Biochemist: The target is a UPF0033 domain-containing protein, with this sequence: MIKINVIGKECPIPLNEFRKALRKAKVGEIIEIVGTHELSKGEIALAADETGQEILEIDEKDGIWRIVVKKVR

The binder is a nanobody, and it starts as: QVQLVESGGGVVQPGRSLRLSCAASGFTSTNYKMGWYRQAPGKQRELVAYIIFDDVYIRYADSVKGRFTISRDNSKNTMYLQMNSLKPEDTAVYYCARRVFMRGGGTYWGQGTQVTVSS

The predicted pose of the binder on its target:
């Protein structure tokens, strides 16, 4: 599992960190990213979906969102 | 059973306005992309505008930016496309689509509504 903490970071940092992790991940590997910037939440979900990855979870508690992605291709 | 139903299409003169509606029913997930696509005769379907989550992230195609506005009415589970300053090149069948991001989701399409802009 690759864990990314971008709490307090704003675009382009959260999306760039997610894309970097996705390039390094092996097929079958899980990426968890947590952050606070709402625009970046949407950008990451879109990036995972457009590259055909599997989004396992999207949740948010106390202003901290969490996205869990399985690299499937 | 999930459903998307478009309405509001018609024939209008250049420079006029139309508002399209997309009523959604039967969806249980809040983790989605929802938007409008259009297809003119002989052309590929193209993105017009979309919303990710509850209006957090909105994007427009360059060809409609500043003229079209996408919006939602949460109480009616309905998405709108306000189309101002319509041009003949906006003539197309307009489709509502919803992409559910979670596993077991999918992309759901409406039936389409015709918009014709001609003098």
């Amino acid at each position: 599992m690759i864990k990314i903490n971008v709490i307090g970071k704003e675009c382009p940092i959260p999306l760039n960190e997610f894309r970097k992790a996705l390039r390094k991940a092996k097929v079958g590997e899980i990426i968890e990213i947590v952050g606070t910037h709402e625009l970046s939440k949407g950008e990451i979900a879109l990036a995972a979906d457009e590259t055909g990855q599997e989004i396992l979870e999207i949740d948010e508690k106390d202003g901290i969102w969490r996205i869990v992605v399985k690299k499937v291709r | 059973q999930v459903q998307l139903v478009e309405s509001g299409g018609g024939v209008v003169q250049p420079g006029r306005s139309l508002r399209l509606s997309c009523a959604a029913s039967g969806f249980t997930s809040t983790n989605y992309k929802m938007g409008w696509y259009r297809q003119a005769p002989g052309k590929q379907r193209e993105l017009v505008a979309y919303i990710i989550f509850d209006d957090v992230y909105i994007r427009y195609a360059d060809s409609v930016k500043g003229r079209f506005t996408i919006s939602r009415d949460n109480s009616k589970n309905t998405m709108y496309l306000q189309m101002n300053s319509l041009k003949p090149e906006d003539t197309a069948v307009y489709y509502c689509a919803r992409r559910v991001f979670m596993r077991g989701g999918g992309t759901y399409w409406g039936q389409g509504t015709q918009v014709t802009v001609s003098s």

Where do they meet?

Structural biologist: The site combines a helical stretch of the target, from Leu39 to Glu50, with the strand residues Glu54, Ile55, Leu56 and Ile58. Numbering is sequential along each chain, with no antibody scheme. All structures and changes in binding here are computed predictions, not measurements.

Biochemist: What does the binder substitution R99K do?

Structural biologist: Arg99, in CDR3, rests against target Asp49 and forms a salt bridge with it. Lysine is predicted to boost binding, so this variant becomes the current lead. Lys99 keeps the bridge, and binder Lys33 adds another to Asp49. Binder Tyr50 and Tyr57 gain hydrogen bonds to target Glu50 and the Leu39 backbone, respectively, while binder Arg103 loses its bridge to target Glu54. The smaller charged group may let both lysines share the aspartate.

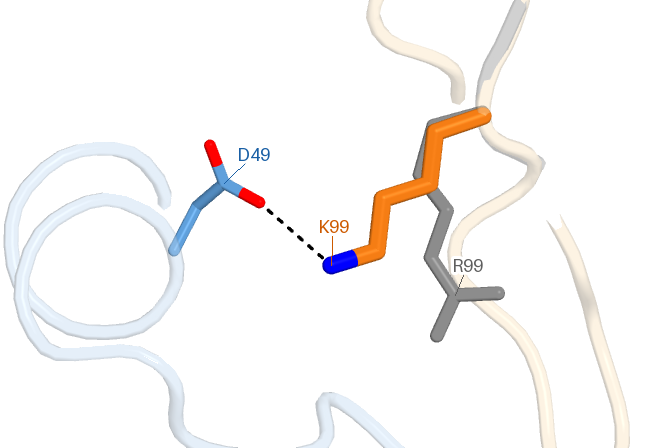
R99K beside target Asp49, with the old side chain in gray, the new one in orange and the target in blue. The close-ups each come from a single predicted structure, whose polar contacts are dashed; the text counts only contacts that most of the models share.

Biochemist: What about Y57S/R103W on top of that?

Structural biologist: Tyr57, in CDR2, touches target Leu39 and Gly42 besides making that hydrogen bond. Arg103, in CDR3, lies against target Leu56, and their backbones are hydrogen-bonded. Predicted affinity decreases sharply, and no reliable bound arrangement emerges. Either the lost ring or the bulky tryptophan could be responsible.

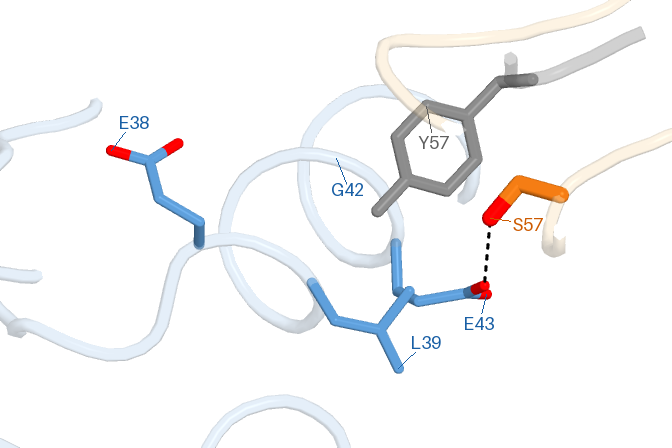
Y57S with target Glu38, Leu39, Gly42 and Glu43.

Biochemist: And I58K?

Structural biologist: The binder's Ile58, in CDR2, has no lasting contact with the target. Predicted affinity is essentially unchanged, so the current lead stays. Lysine makes no consistent contact either, which probably explains the tolerance.

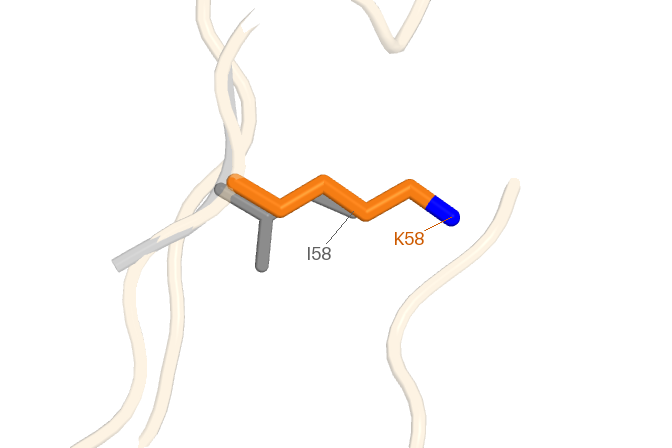
I58K, with no target residue near enough to be drawn.

Biochemist: How does F101S fare?

Structural biologist: Phe101, in CDR3, sits against target Asp49, Ile55 and Ile58. With serine, predicted affinity is lower. Ser101 still touches both isoleucines and reaches target Glu57, but binder Asn31 loses its contact with target Ile58, including a hydrogen bond to that backbone. Binder Thr30 and Tyr32 pick up contacts on the strand, apparently without making up for the large nonpolar ring.

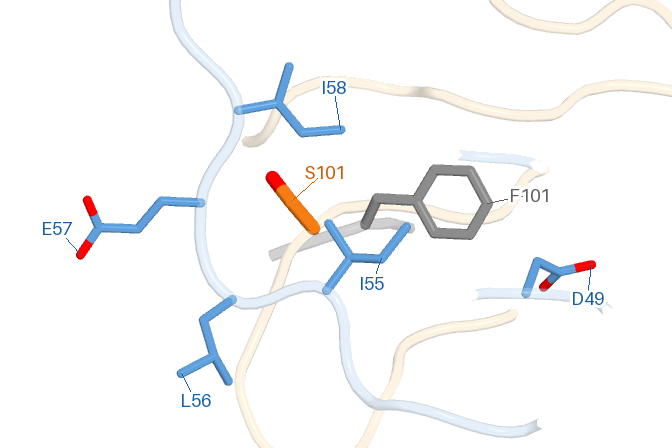
F101S with target Asp49 and Ile55 through Ile58.

Biochemist: What happens with R103V?

Structural biologist: This replaces the arginine paired with target Leu56, and it is predicted to diminish binding. The nanobody cannot be placed with confidence. Valine could in principle make the same backbone hydrogen bond, so that bond alone doesn't explain the result.

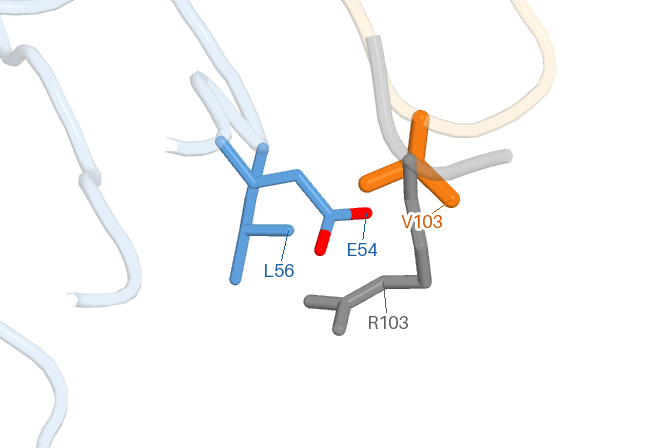
R103V near target Glu54 and Leu56.

Biochemist: And K33S, in CDR1?

Structural biologist: Lys33 forms a salt bridge with target Asp49. Predicted affinity is far lower with serine. There is no dependable model of the complex, but a short, neutral side chain cannot replace that charge pair, which is the likely cost.

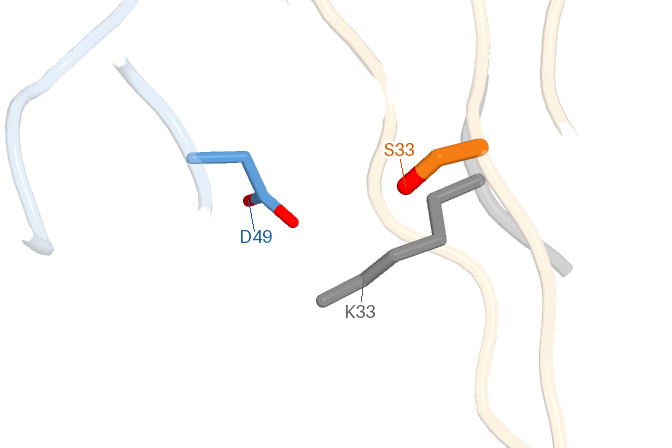
K33S beside target Asp49.

Biochemist: What does F53I do?

Structural biologist: Phe53, in CDR2, leans on target Ala45 and Ile58. Predicted affinity holds about level, and the substitution is not carried forward. Ile53 touches only Ala45, so it may supply just enough nonpolar bulk in this background.

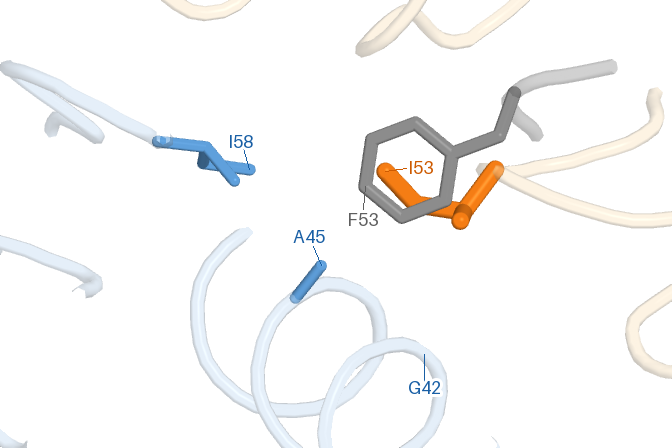
F53I with target Gly42, Ala45 and Ile58.

Biochemist: How about R103T?

Structural biologist: Here a small polar residue replaces the arginine next to target Leu56. Predicted affinity decreases, and the bound position is uncertain. Threonine resembles valine in shape, and its hydroxyl seems to offer no remedy.

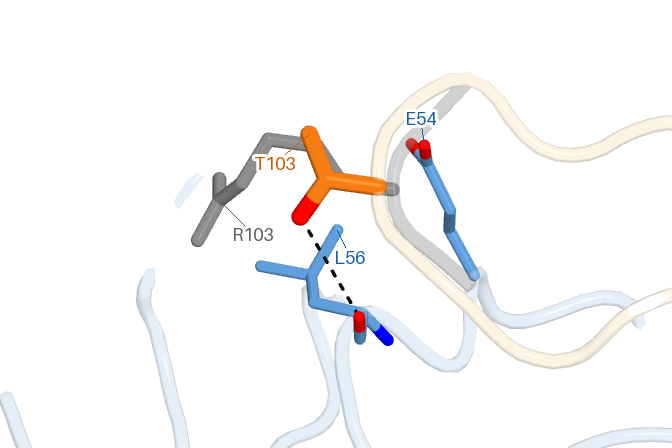
R103T near target Glu54 and Leu56.

Biochemist: And F101V?

Structural biologist: The Phe101 ring spans target Asp49, Ile55 and Ile58. Valine is predicted to diminish binding greatly, and it yields no trustworthy complex. Being hydrophobic seems insufficient without the ring's reach, though the contacts don't explain why valine fares worse than serine.

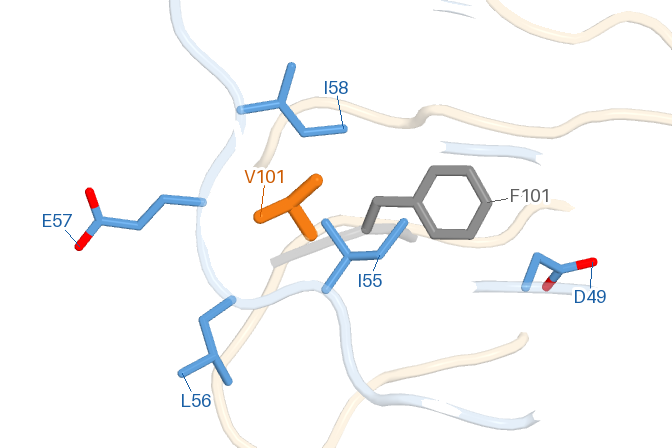
F101V with target Asp49 and Ile55 through Ile58.

Biochemist: What about R103L?

Structural biologist: Leucine takes the place of the arginine lying along target Leu56. Predicted affinity is much lower, again without a settled placement. Leucine lacks the beta branch of valine and threonine, so that branch cannot be the common problem. All three lose arginine's length and positive charge, which may suit this acidic surface, although the current lead shows no salt bridge there.

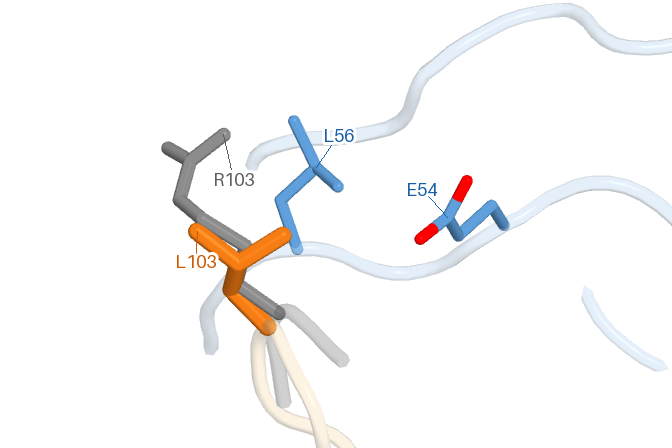
R103L near target Glu54 and Leu56.

Biochemist: What comes of Y57H/I58K?

Structural biologist: Binder Tyr57 contacts target Leu39 and Gly42 and hydrogen-bonds to the Leu39 backbone, while binder Ile58 has no regular partner. Predicted affinity increases substantially, and this becomes the current lead, with R99K retained. His57 gives up the hydrogen bond but nestles against target Leu39, Gly42, Glu43 and Leu46, and binder Ile52 now reaches Gly42 too. Lys58 makes no steady contact and had little effect alone, so histidine is the likely cause, perhaps because its smaller ring fits closer to the helix.

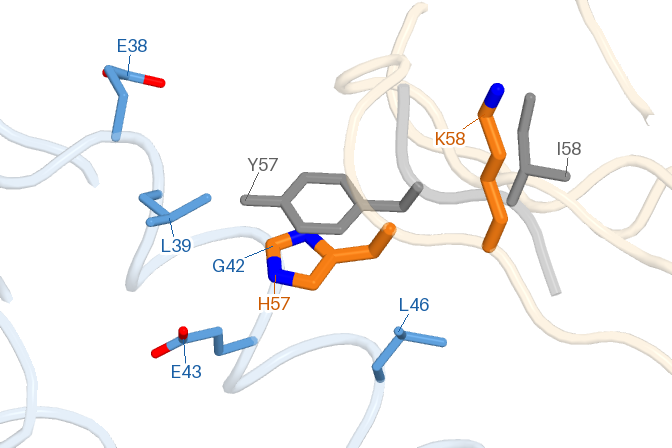
Y57H/I58K with target Glu38, Leu39, Gly42, Glu43 and Leu46.

Biochemist: From that lead, what does I52N do?

Structural biologist: Ile52, in CDR2, covers target Gly42 and Leu46. Asparagine is predicted to diminish binding severely. It keeps the Leu46 contact and hydrogen-bonds to the Gly42 backbone, but binder Asn31 and Arg103 lose their hydrogen bonds to the target strand. A polar amide probably suits this nonpolar patch poorly and may shift the whole binder.

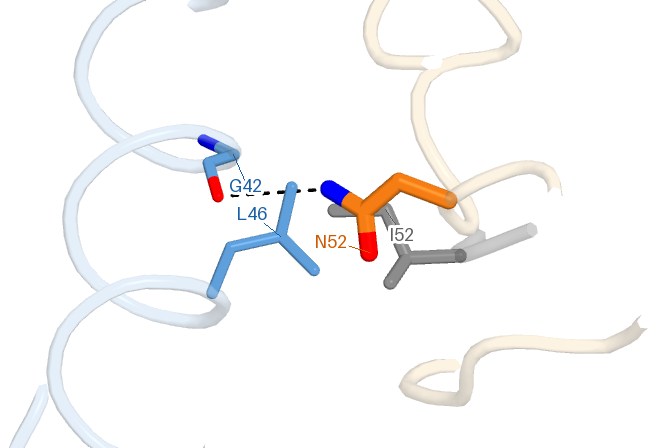
I52N with target Gly42 and Leu46.

Biochemist: And K33R/F101M?

Structural biologist: Lys33 touches and pairs with target Asp49, while Phe101 contacts that residue and target Ile55 and Ile58. Predicted affinity decreases steeply. Arg33 keeps the salt bridge, but Met101 lies on target Ala45 and Asp49, leaving both isoleucines, and binder Arg103 loses its backbone hydrogen bond. An altered fit along the strand is a plausible cause, despite new contacts there from binder Met102 and Arg103. Neither substitution can be singled out.

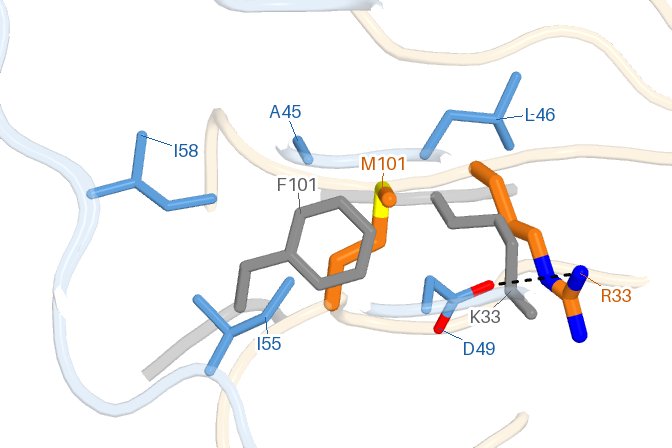
K33R/F101M with target Ala45, Leu46, Asp49, Ile55 and Ile58.

Biochemist: How does V56L fare?

Structural biologist: Val56, in CDR2, touches target Leu39. With leucine, predicted affinity is far lower. The new side chain finds no stable contact. Binder His57 gains a hydrogen bond to the Leu39 backbone but leaves target Leu46, and binder Ile52 leaves target Gly42. The added bulk may unseat the loop.

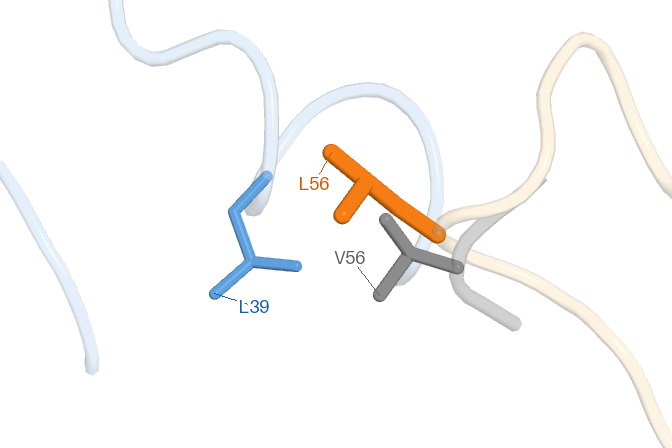
V56L beside target Leu39.

Biochemist: And V56R?

Structural biologist: This replaces the same valine against target Leu39, and it too is predicted to diminish binding greatly. Arg56 does touch Leu39, and binder His57 gains hydrogen bonds to target Leu39 and Glu43. Yet the same contacts with Gly42 and Leu46 disappear, suggesting that a snug fit on the helix matters more than extra hydrogen bonds.

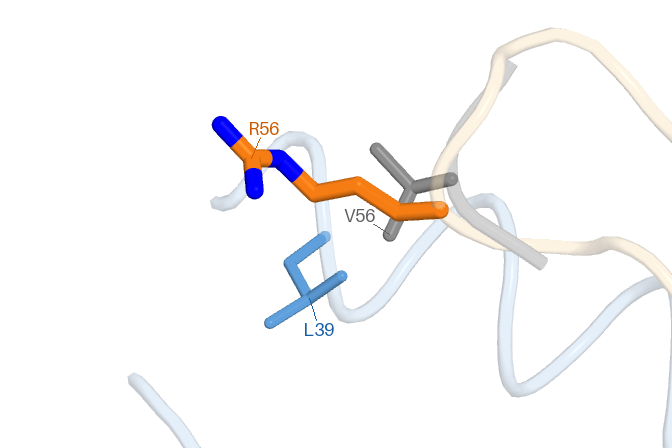
V56R beside target Leu39.

Biochemist: What about F53V?

Structural biologist: In the current lead, Phe53 reaches target Lys41, Ala45 and Ile58. Predicted affinity decreases sharply. Val53 retains only Ala45. Binder Asn31 switches its hydrogen bond from target Ile58 to Lys41, and binder Tyr50 switches from target Glu50 to Asp49. Valine may be too small to fill the space, though the larger isoleucine was tolerated in a different lead, so that comparison is imperfect.

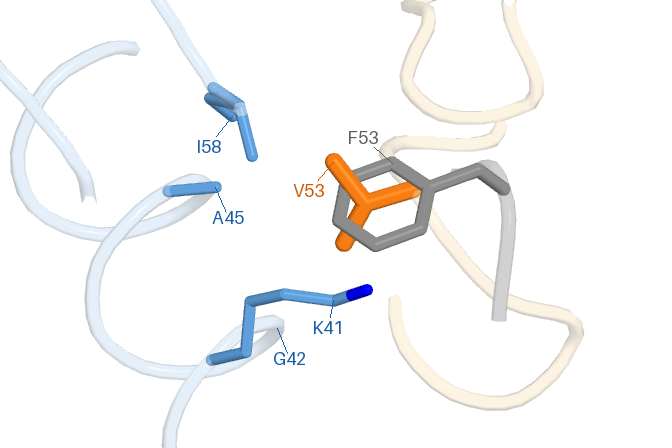
F53V with target Lys41, Gly42, Ala45 and Ile58.

Biochemist: Which variant ranks highest overall?

Structural biologist: Y57H/I58K/R99K, whose predicted affinity is far higher than the starting design's and whose interface is modelled with confidence. Its sequence is: QVQLVESGGGVVQPGRSLRLSCAASGFTSTNYKMGWYRQAPGKQRELVAYIIFDDVHKRYADSVKGRFTISRDNSKNTMYLQMNSLKPEDTAVYYCARKVFMRGGGTYWGQGTQVTVSS

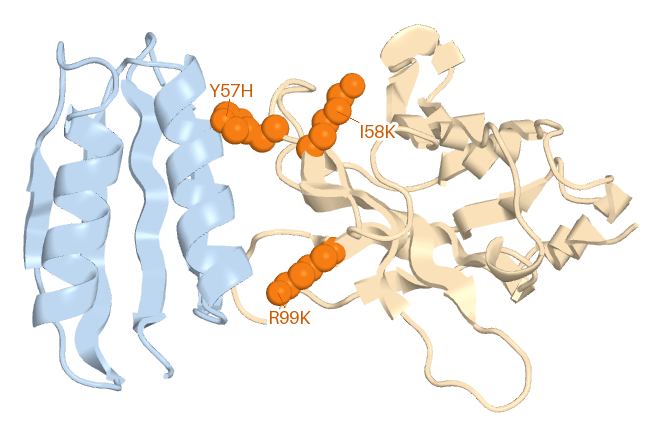
The whole final complex, with the target in pale blue, the binder in pale orange and the Y57H/I58K/R99K side chains as orange spheres.

Biochemist: So what does this target want from a binder?

Structural biologist: The predictions favor lysines at binder positions 33 and 99 around target Asp49, with binder Tyr50 and Arg59 engaging target Glu50. Against the helix from Leu39 to Leu46, they favor a close-fitting CDR2 with nonpolar Ile52, compact Val56 and His57. Binder Phe53 and Phe101 supply large nonpolar side chains spanning helix and strand, while binder Asn31 and Arg103 hydrogen-bond to the strand's backbone. Binder position 58 accepts isoleucine or lysine.

In the binder, the predictions argue against removing the charge at 33, a polar residue at 52, longer side chains at 56, small ones at 53 or 101, and shorter, uncharged ones at 103. They also disfavor gaining hydrogen bonds at the expense of close packing.